User: The target is a ribosomal subunit interface protein from Candidatus Falkowbacteria: MNIQIKSENLTLTPEIKAYAKEKVNALEKYLSDTQVIDCKVKLALVTNHHQKGDICECKLVLSLPKETLVVMKAEKDIFKAIDKVKDHMARSIEKYKEMR

The starting binder is an antibody Fv: VH: EVQLVESGGGLVQPGGSLRLSCAASGYTFTSSIMNWVRQAPGKGLEWVGWIDPNNGLPTYAADFKRRFTFSLDTSKSTAYLQMNSLRAEDTAVYYCAKAGNIDDDGDASLEVWGQGTLVTVSS VL: DIQLTQSPSSLSASVGDRVTITCSASQDVYKALNWYQQKPGKAPKVLIYFASSLISGVPSRFSGSGSGTDFTLTISSLQPEDFATYYCQQNGQNSSTFGQGTKVEIK

Computed backbone of the complex, before any changes:
Amino acid sequence: MNIQIKSENLTLTPEIKAYAKEKVNALEKYLSDTQVIDCKVKLALVTNHHQKGDICECKLVLSLPKETLVVMKAEKDIFKAIDKVKDHMARSIEKYKEMR
Amino acid sequence: EVQLVESGGGLVQPGGSLRLSCAASGYTFTSSIMNWVRQAPGKGLEWVGWIDPNNGLPTYAADFKRRFTFSLDTSKSTAYLQMNSLRAEDTAVYYCAKAGNIDDDGDASLEVWGQGTLVTVSS
Amino acid sequence: DIQLTQSPSSLSASVGDRVTITCSASQDVYKALNWYQQKPGKAPKVLIYFASSLISGVPSRFSGSGSGTDFTLTISSLQPEDFATYYCQQNGQNSSTFGQGTKVEIK
Repeated sequence: MNIQIKSENLTLTPEIKAYAKEKVNALEKYLSDTQVIDCKVKLALVTNHHQKGDICECKLVLSLPKETLVVMKAEKDIFKAIDKVKDHMARSIEKYKEMR
Repeated sequence: EVQLVESGGGLVQPGGSLRLSCAASGYTFTSSIMNWVRQAPGKGLEWVGWIDPNNGLPTYAADFKRRFTFSLDTSKSTAYLQMNSLRAEDTAVYYCAKAGNIDDDGDASLEVWGQGTLVTVSS
Repeated sequence: DIQLTQSPSSLSASVGDRVTITCSASQDVYKALNWYQQKPGKAPKVLIYFASSLISGVPSRFSGSGSGTDFTLTISSLQPEDFATYYCQQNGQNSSTFGQGTKVEIK
């Protein structure tokens, strides 16, 4: 799967990039019979005014035939944000396939 | 062919300021994260921080966040470390070190180091 | 900040010994962990990146393992040139940290 990864207000290190690719590529098994038109990941550091701490945000946009799936999750731990996005996207892909 | 050359070290009084330079050559300056690492005499390595060359975004270790500032001059392929409110504990050899190419998955190890520049803060 | 704790802080060993050094992180760093060798008066030299990937030109007696929070550097048969100080470094969680170092001395 061709994955485009961008960051906002966060250094996109080779190691973070490797983790995101590993988790998003793990979605391929749910897509074996489906064309993937586009796959975009955005990783961002966002200030939370209520908690006065930085929050790591992961957004995955998966463009499929006739539908675009979007999942966005936030955690203090960037690896956990990526994990949540992968797990929720897997459920979204299953729902997409059921509605066909 | 990749070279990093630090300069600007020297003797400074407590409370003083000093600017270090790291002149880079032999690679595309914007392709690798630039790190600053120090080592006090007889002590271990201490990460000071890094600067993302694509957007100038600095990241500092917590102990330096208020006193040290990173900057870049991409036209000169040079990174700067501005040190303020210096203390005796800041006496160290200061290295700049380039990480691996940002397009190389998984490798941000510090692959090329400068020779280091000594900063002495004498009370 | 993420804390890295190396064990042991120092050790004495003989040529030919198997040496194991551990590095424990206070938070998950995935595989974003590197190992460095430093000899007196020299800048550090990277041996291993991404937990287990050997840098080109580093002898195969060096190996790394681990993921998450617990990592190991192993020297399978210590050589005279391996007496040095070894550091782990993490690059996870949008930060970096060095361990305190492990000095390997001749017995």

Where do they meet?

Reply: The site spans the target's loop around T11, the helix from P14 to E22, and a patch around D77 and F79. Target residues have no prefix, while H: and L: mark the binder's heavy and light chains, each numbered sequentially rather than by an antibody scheme. Initially, H:I33, H:W50 and H:D52 gather around T11, CDR-H3 meets the helix, and the light chain bridges the helix and the F79 patch.

All structures and outcomes here are computed, with each verdict coming from a prediction of the complex rather than an experiment.

User: What does H:N54→R do?

Reply: Predicted affinity rises, and this mutant becomes the baseline. The CDR-H2 asparagine has no stable target contact, whereas arginine hydrogen-bonds to the backbone of L12. Its longer reach probably explains the gain.

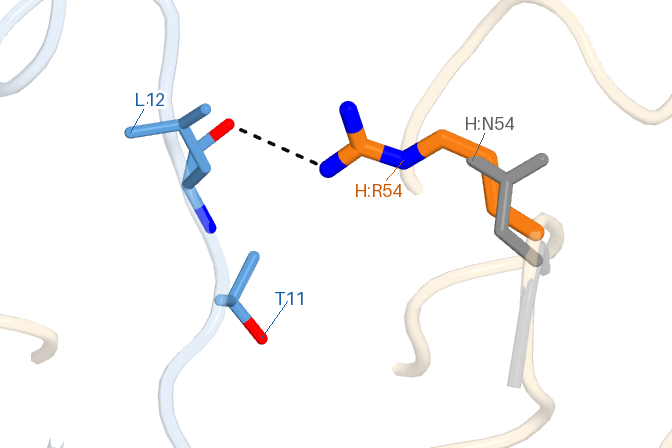
H:N54→R is shown near T11 and L12, with the old side chain gray, the new one orange and target residues blue. These views use one predicted model apiece and draw its polar contacts as dashes; the description keeps to bonds found in a majority of the models.

User: How about L:Y30→L with L:N94→Y?

Reply: This is a far poorer predicted binder, so the baseline stays. In CDR-L1, L:Y30 lies against A18, Y19, E22 and F79 and hydrogen-bonds to E22. In CDR-L3, L:N94 touches L10 and bonds to the T11 backbone. The mutant cannot be placed reliably on the target, leaving its contacts unknown and neither swap individually to blame.

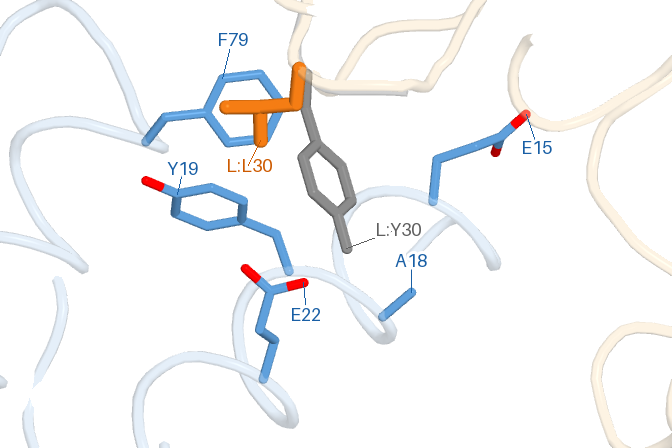
L:Y30→L is overlaid on the earlier design's pose beside E15, A18, Y19, E22 and F79.

User: And H:G100→K with H:L110→K?

Reply: The modelled interaction gets much stronger, and both CDR-H3 swaps carry forward. H:K100 rests against P14, where glycine has no lasting contact; position 110 has none before or after. The binder also shifts, bringing H:I33 onto T13, H:A99 onto P14 and H:I102 onto K17. Meanwhile, H:R54 loses its L12 bond and H:L57 leaves N9 and L10.

Lysine's long hydrocarbon stem can suit a proline ring, but the gain may reflect the whole rearrangement, and neither swap is tested alone.

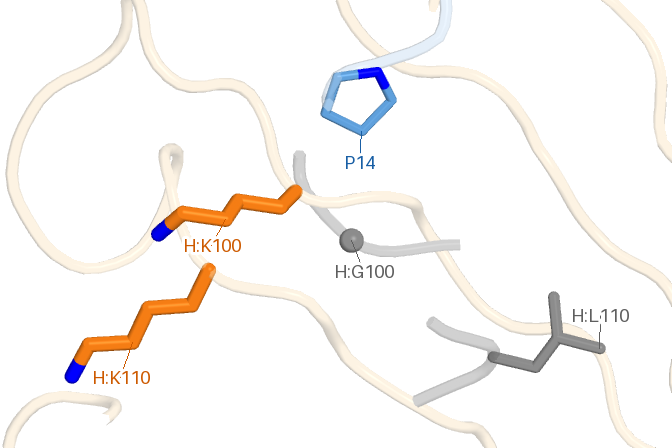
H:G100→K and H:L110→K are shown with P14.

User: What happens with L:Y49→T?

Reply: Predicted affinity holds about level, and the swap is not kept. This framework tyrosine packs against P14 and E15 and hydrogen-bonds to their backbone; threonine loses those contacts. H:I102 also moves from K17, A18 and K21 to L12, T13 and P14, which may compensate.

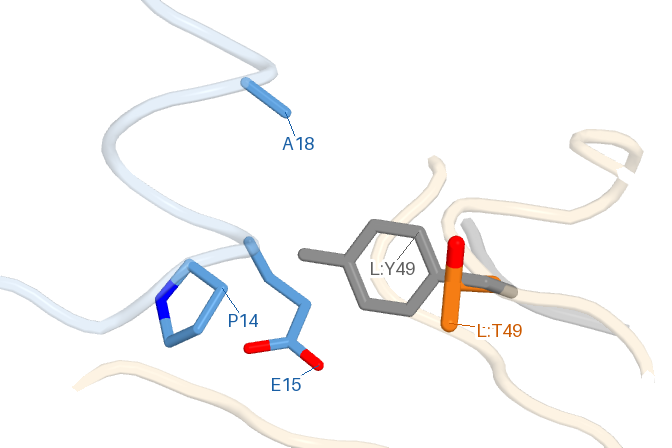
L:Y49→T appears beside P14, E15 and A18.

User: What about H:L57→I plus L:S52→Y?

Reply: The modelled interaction is essentially unchanged, so neither is adopted. H:L57 in CDR-H2 only grazes T11, and isoleucine finds no consistent partner. In CDR-L2, neither serine nor tyrosine engages the target. Both positions seem peripheral in this pose.

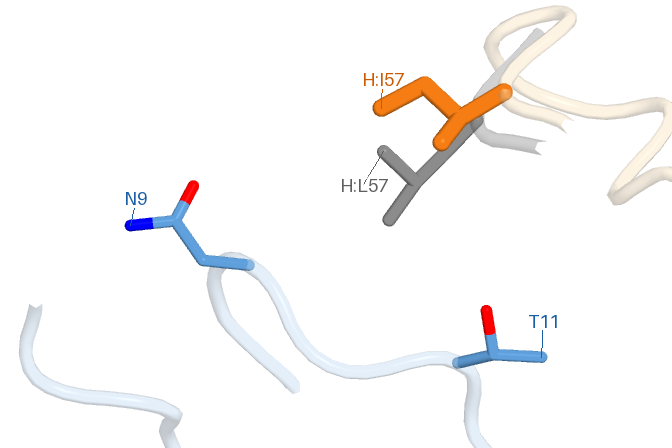
H:L57→I is drawn with N9 and T11.

User: Suppose H:I33→V accompanies the reversal H:R54→N?

Reply: Predicted affinity hardly moves, and the baseline stands. In CDR-H1, the shorter valine keeps T11 but loses T13. Neither residue at heavy position 54 has a stable contact here, which may explain why undoing an earlier gain costs so little: the L12 bond is already gone.

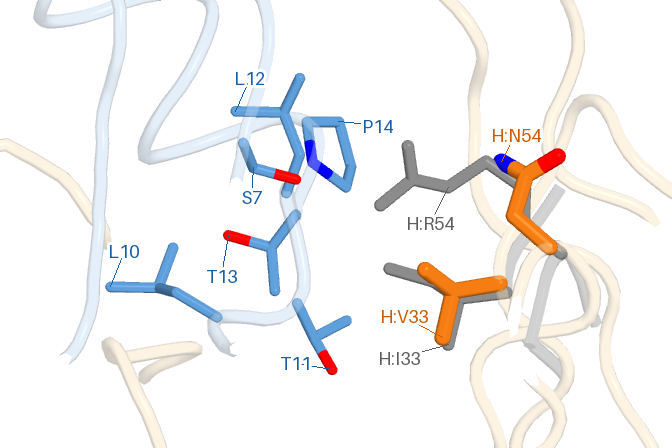
H:I33→V and H:R54→N are shown with S7 and L10 through P14.

User: What comes of L:Y49→F with L:N94→D?

Reply: The mutant is a better predicted binder and becomes the baseline. Phenylalanine gives up tyrosine's backbone hydrogen bonds but keeps its packing against P14 and E15 and adds A18. A plain aromatic ring may suit this partly nonpolar stretch of helix. Light position 94 has no persistent contact either way, though an indirect contribution from aspartate remains possible.

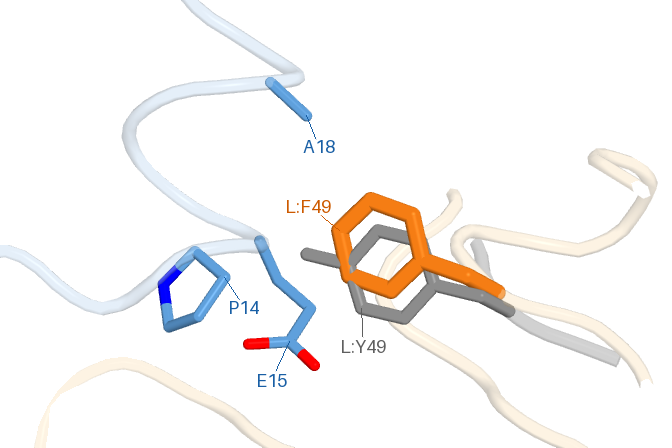
L:Y49→F is shown alongside P14, E15 and A18.

User: How do H:A99→Y and L:F50→D fare?

Reply: Predicted affinity falls sharply, and both are dropped. L:F50 in CDR-L2 covers A18, Y19 and E22; aspartate loses that packing and puts a negative charge near E15, where repulsion is likely. H:Y99 still touches P14, as alanine does, but H:I102 loses A18 and K21, and H:D103 loses its salt bridge to K21. Either swap could therefore contribute.

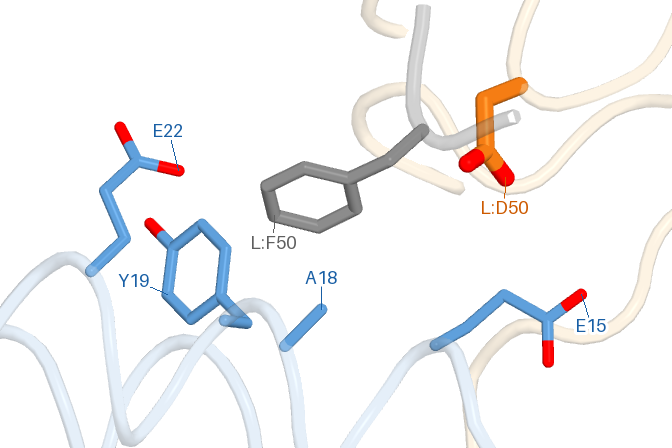
L:F50→D appears among E15, A18, Y19 and E22.

User: And L:N34→K together with L:G92→W?

Reply: The pair is expected to hurt, so the baseline holds. L:N34 in CDR-L1 hydrogen-bonds to E15, which lysine merely brushes. In CDR-L3, tryptophan replaces glycine's faint contacts with packing against D77 and F79. Elsewhere, L:A32 loses F79, and H:R54 loses a hydrogen bond it makes to S7 in the current baseline. The added packing apparently cannot offset these losses.

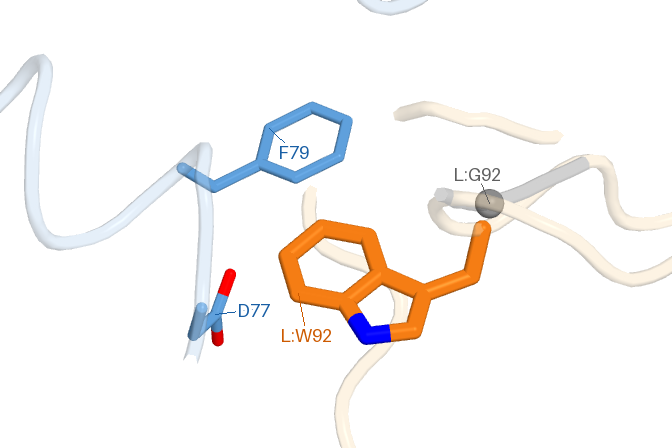
L:G92→W is drawn beside D77 and F79.

User: What about H:K100→M with L:N34→I?

Reply: The modelled interaction gets weaker, and neither swap is kept. Methionine preserves the P14 contact, but isoleucine's side chain cannot hydrogen-bond to E15 and scarcely reaches it. CDR-H3 gains backbone hydrogen bonds to K17 and K21 while losing packing and a salt bridge at K17, and the S7 bond disappears. Depriving E15 of a polar partner is one plausible cause.

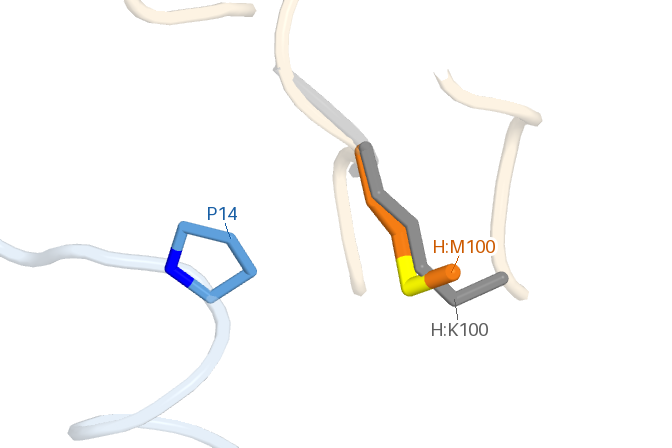
H:K100→M is shown next to P14.

User: What if H:R54→N is paired with L:F50→W?

Reply: Predicted affinity is lower, so the baseline remains. Tryptophan contacts E15, A18 and Y19 and hydrogen-bonds to E22, but asparagine gives up the S7 bond. Packing also vanishes between H:D52 and T11, L:Y30 and D77, and L:A32 and F79. The larger ring may unsettle its neighbours, or arginine may matter again now that it has a partner.

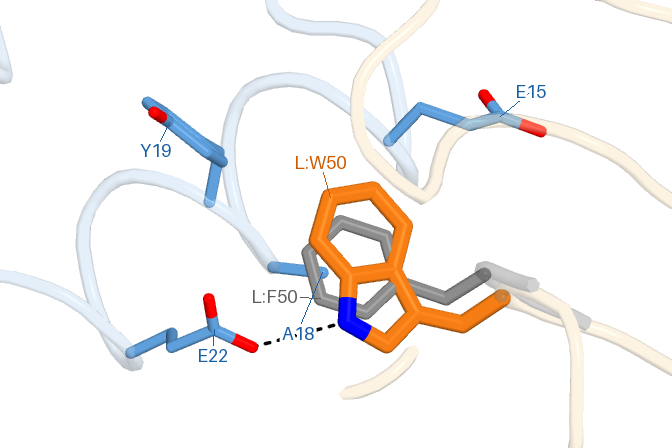
L:F50→W is pictured with E15, A18, Y19 and E22.

User: What does L:N34→R do alone?

Reply: It makes a comparable predicted binder and is not carried forward. The hydrogen bond to E15 becomes a salt bridge. Pairing charges means stripping water from them, which may cancel the extra attraction. A positive charge is evidently tolerated here in the model.

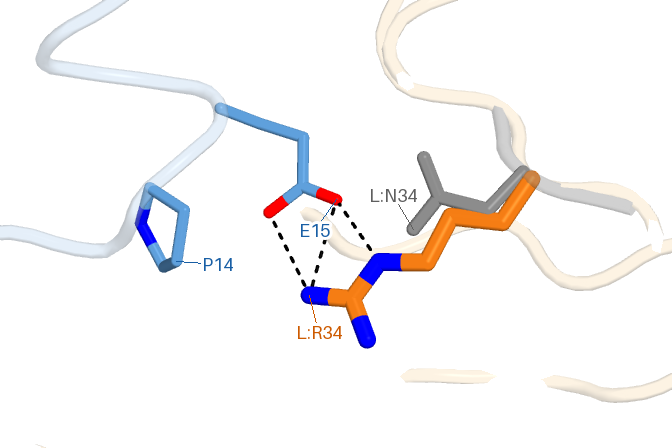
L:N34→R appears with P14 and E15.

User: How about L:Y30→N plus L:F49→T?

Reply: Predicted affinity is far lower, and both are discarded. L:Y30 now packs against Y19, D77 and F79 and hydrogen-bonds to D77. Asparagine keeps Y19 and F79, bonding to Y19, but loses D77. Threonine lets go of P14, E15 and A18, while H:D52 loses its packing with T11 and L:K31 with E22. Since L:T49 is tolerated in an earlier baseline, suspicion leans toward position 30 or the combination.

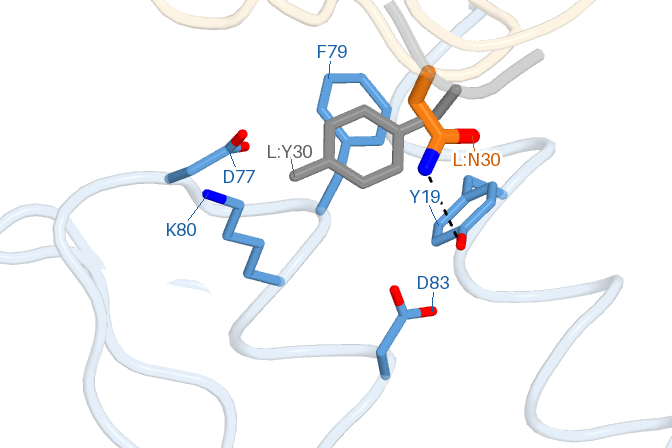
L:Y30→N is shown with Y19, D77, F79, K80 and D83.

User: And H:I33→V by itself?

Reply: It is expected neither to help nor to hurt, so isoleucine stays. Valine again holds T11 and loses T13, suggesting that the contact supplied by isoleucine's extra carbon adds little.

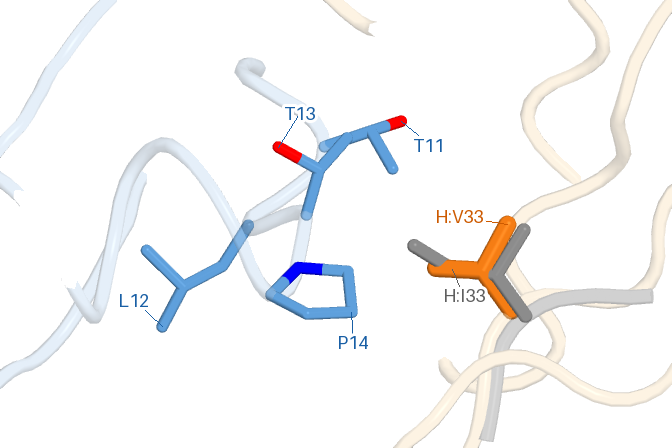
H:I33→V is drawn beside T11, L12, T13 and P14.

User: What follows from L:Y30→A with L:F50→L?

Reply: This mutant is a poorer predicted binder and is set aside. Alanine retains only F79, while leucine touches E15 and A18 but misses Y19 and E22. L:K31 shifts its packing from E22 to Y19, H:D52 leaves T11, and the S7 bond is lost. Smaller aliphatic groups probably cover this surface less well than the two rings, though their separate effects are unknown.

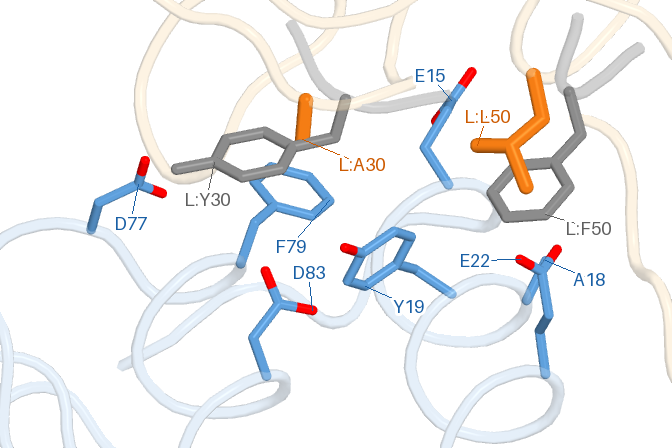
L:Y30→A and L:F50→L appear with E15, A18, Y19, E22, D77, F79 and D83.

User: What about H:D52→H and L:N34→K?

Reply: Predicted affinity falls, leaving the baseline in place. Lysine forms a salt bridge with E15 this time, but histidine in CDR-H2 only skims T11, where aspartate packs. H:W50 also loses T11, and H:R54 loses S7. Given that arginine's bridge to E15 is neutral, disruption around T11 is a reasonable suspect, although lysine is never tested alone.

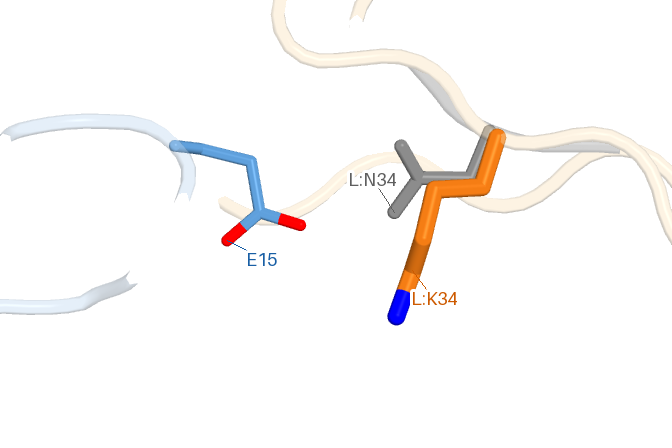
L:N34→K is shown beside E15.

User: And L:A32→R with L:F49→L?

Reply: The modelled interaction gets much weaker, and neither is kept. L:A32 in CDR-L1 sits against E15 and F79. Arginine keeps F79 and forms a salt bridge with D77, but L:Y30 loses its own bond to D77. Leucine retains just a trace of phenylalanine's helix contact, at E15. H:N101 gains a hydrogen bond to K17, while H:D52 and L:K31 lose packing. Crowding by arginine and poorer coverage by leucine could both contribute.

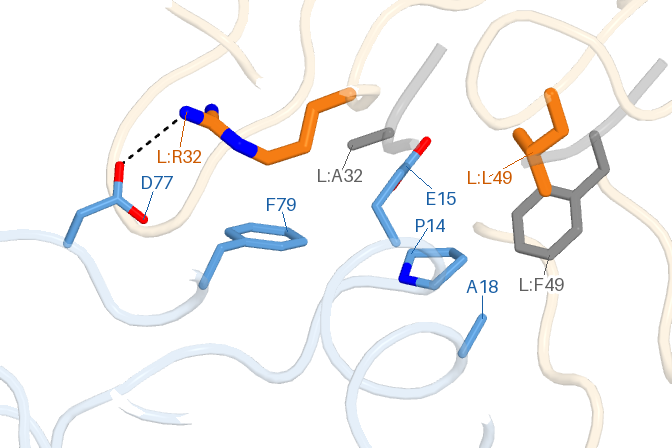
L:A32→R and L:F49→L are drawn with P14, E15, A18, D77 and F79.

User: Which design comes out best overall?

Reply: The baseline carrying H:N54→R, H:G100→K, H:L110→K, L:Y49→F and L:N94→D. It is a far better predicted binder than the start, with a confidently modelled interface.

Its sequence is: VH: EVQLVESGGGLVQPGGSLRLSCAASGYTFTSSIMNWVRQAPGKGLEWVGWIDPRNGLPTYAADFKRRFTFSLDTSKSTAYLQMNSLRAEDTAVYYCAKAKNIDDDGDASKEVWGQGTLVTVSS VL: DIQLTQSPSSLSASVGDRVTITCSASQDVYKALNWYQQKPGKAPKVLIFFASSLISGVPSRFSGSGSGTDFTLTISSLQPEDFATYYCQQNGQDSSTFGQGTKVEIK

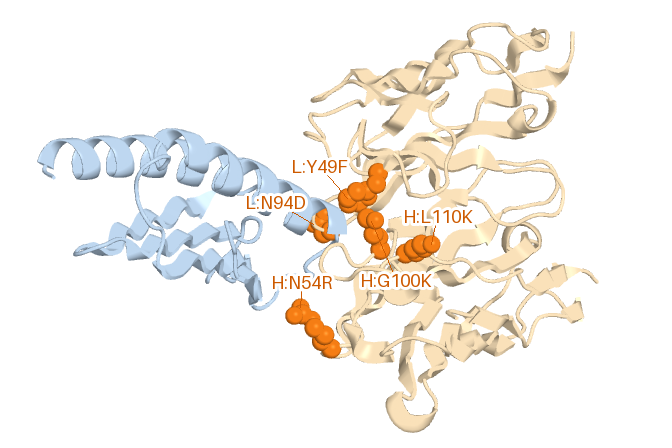
The whole final complex shows the target in pale blue and the binder in pale orange, with side chains that differ from the start as orange spheres.

User: So what does this target want from a binder?

Reply: The predictions favor aromatic cover over the helix and neighbouring patch: L:Y30 across Y19, D77 and F79, and L:F50 across A18, Y19 and E22. L:F49 extends that cover, though a ring there is dispensable in one background. Around E15, they favor small L:A32 and hydrogen-bond donors, with L:N34 and L:N91 filling that role. L:K31 pairs with E22, and L:Q93 reaches L10 and I78.

On the heavy chain, the favored pose comes with H:K100 and H:K110 together. It puts H:A99 and H:K100 against P14, hydrophobic H:I102 along the helix, and acidic H:D103 opposite K17 and K21. H:W50, H:D52 and either isoleucine or valine at position 33 hold T11, while long, polar H:R54 reaches S7.

The predictions argue against a negative charge beside E15, shrinking the rings at L:Y30 and L:F50, and adding bulk or salt bridges at the expense of existing contacts. These warnings come from paired swaps, so they apply more firmly to the combinations than to any single residue.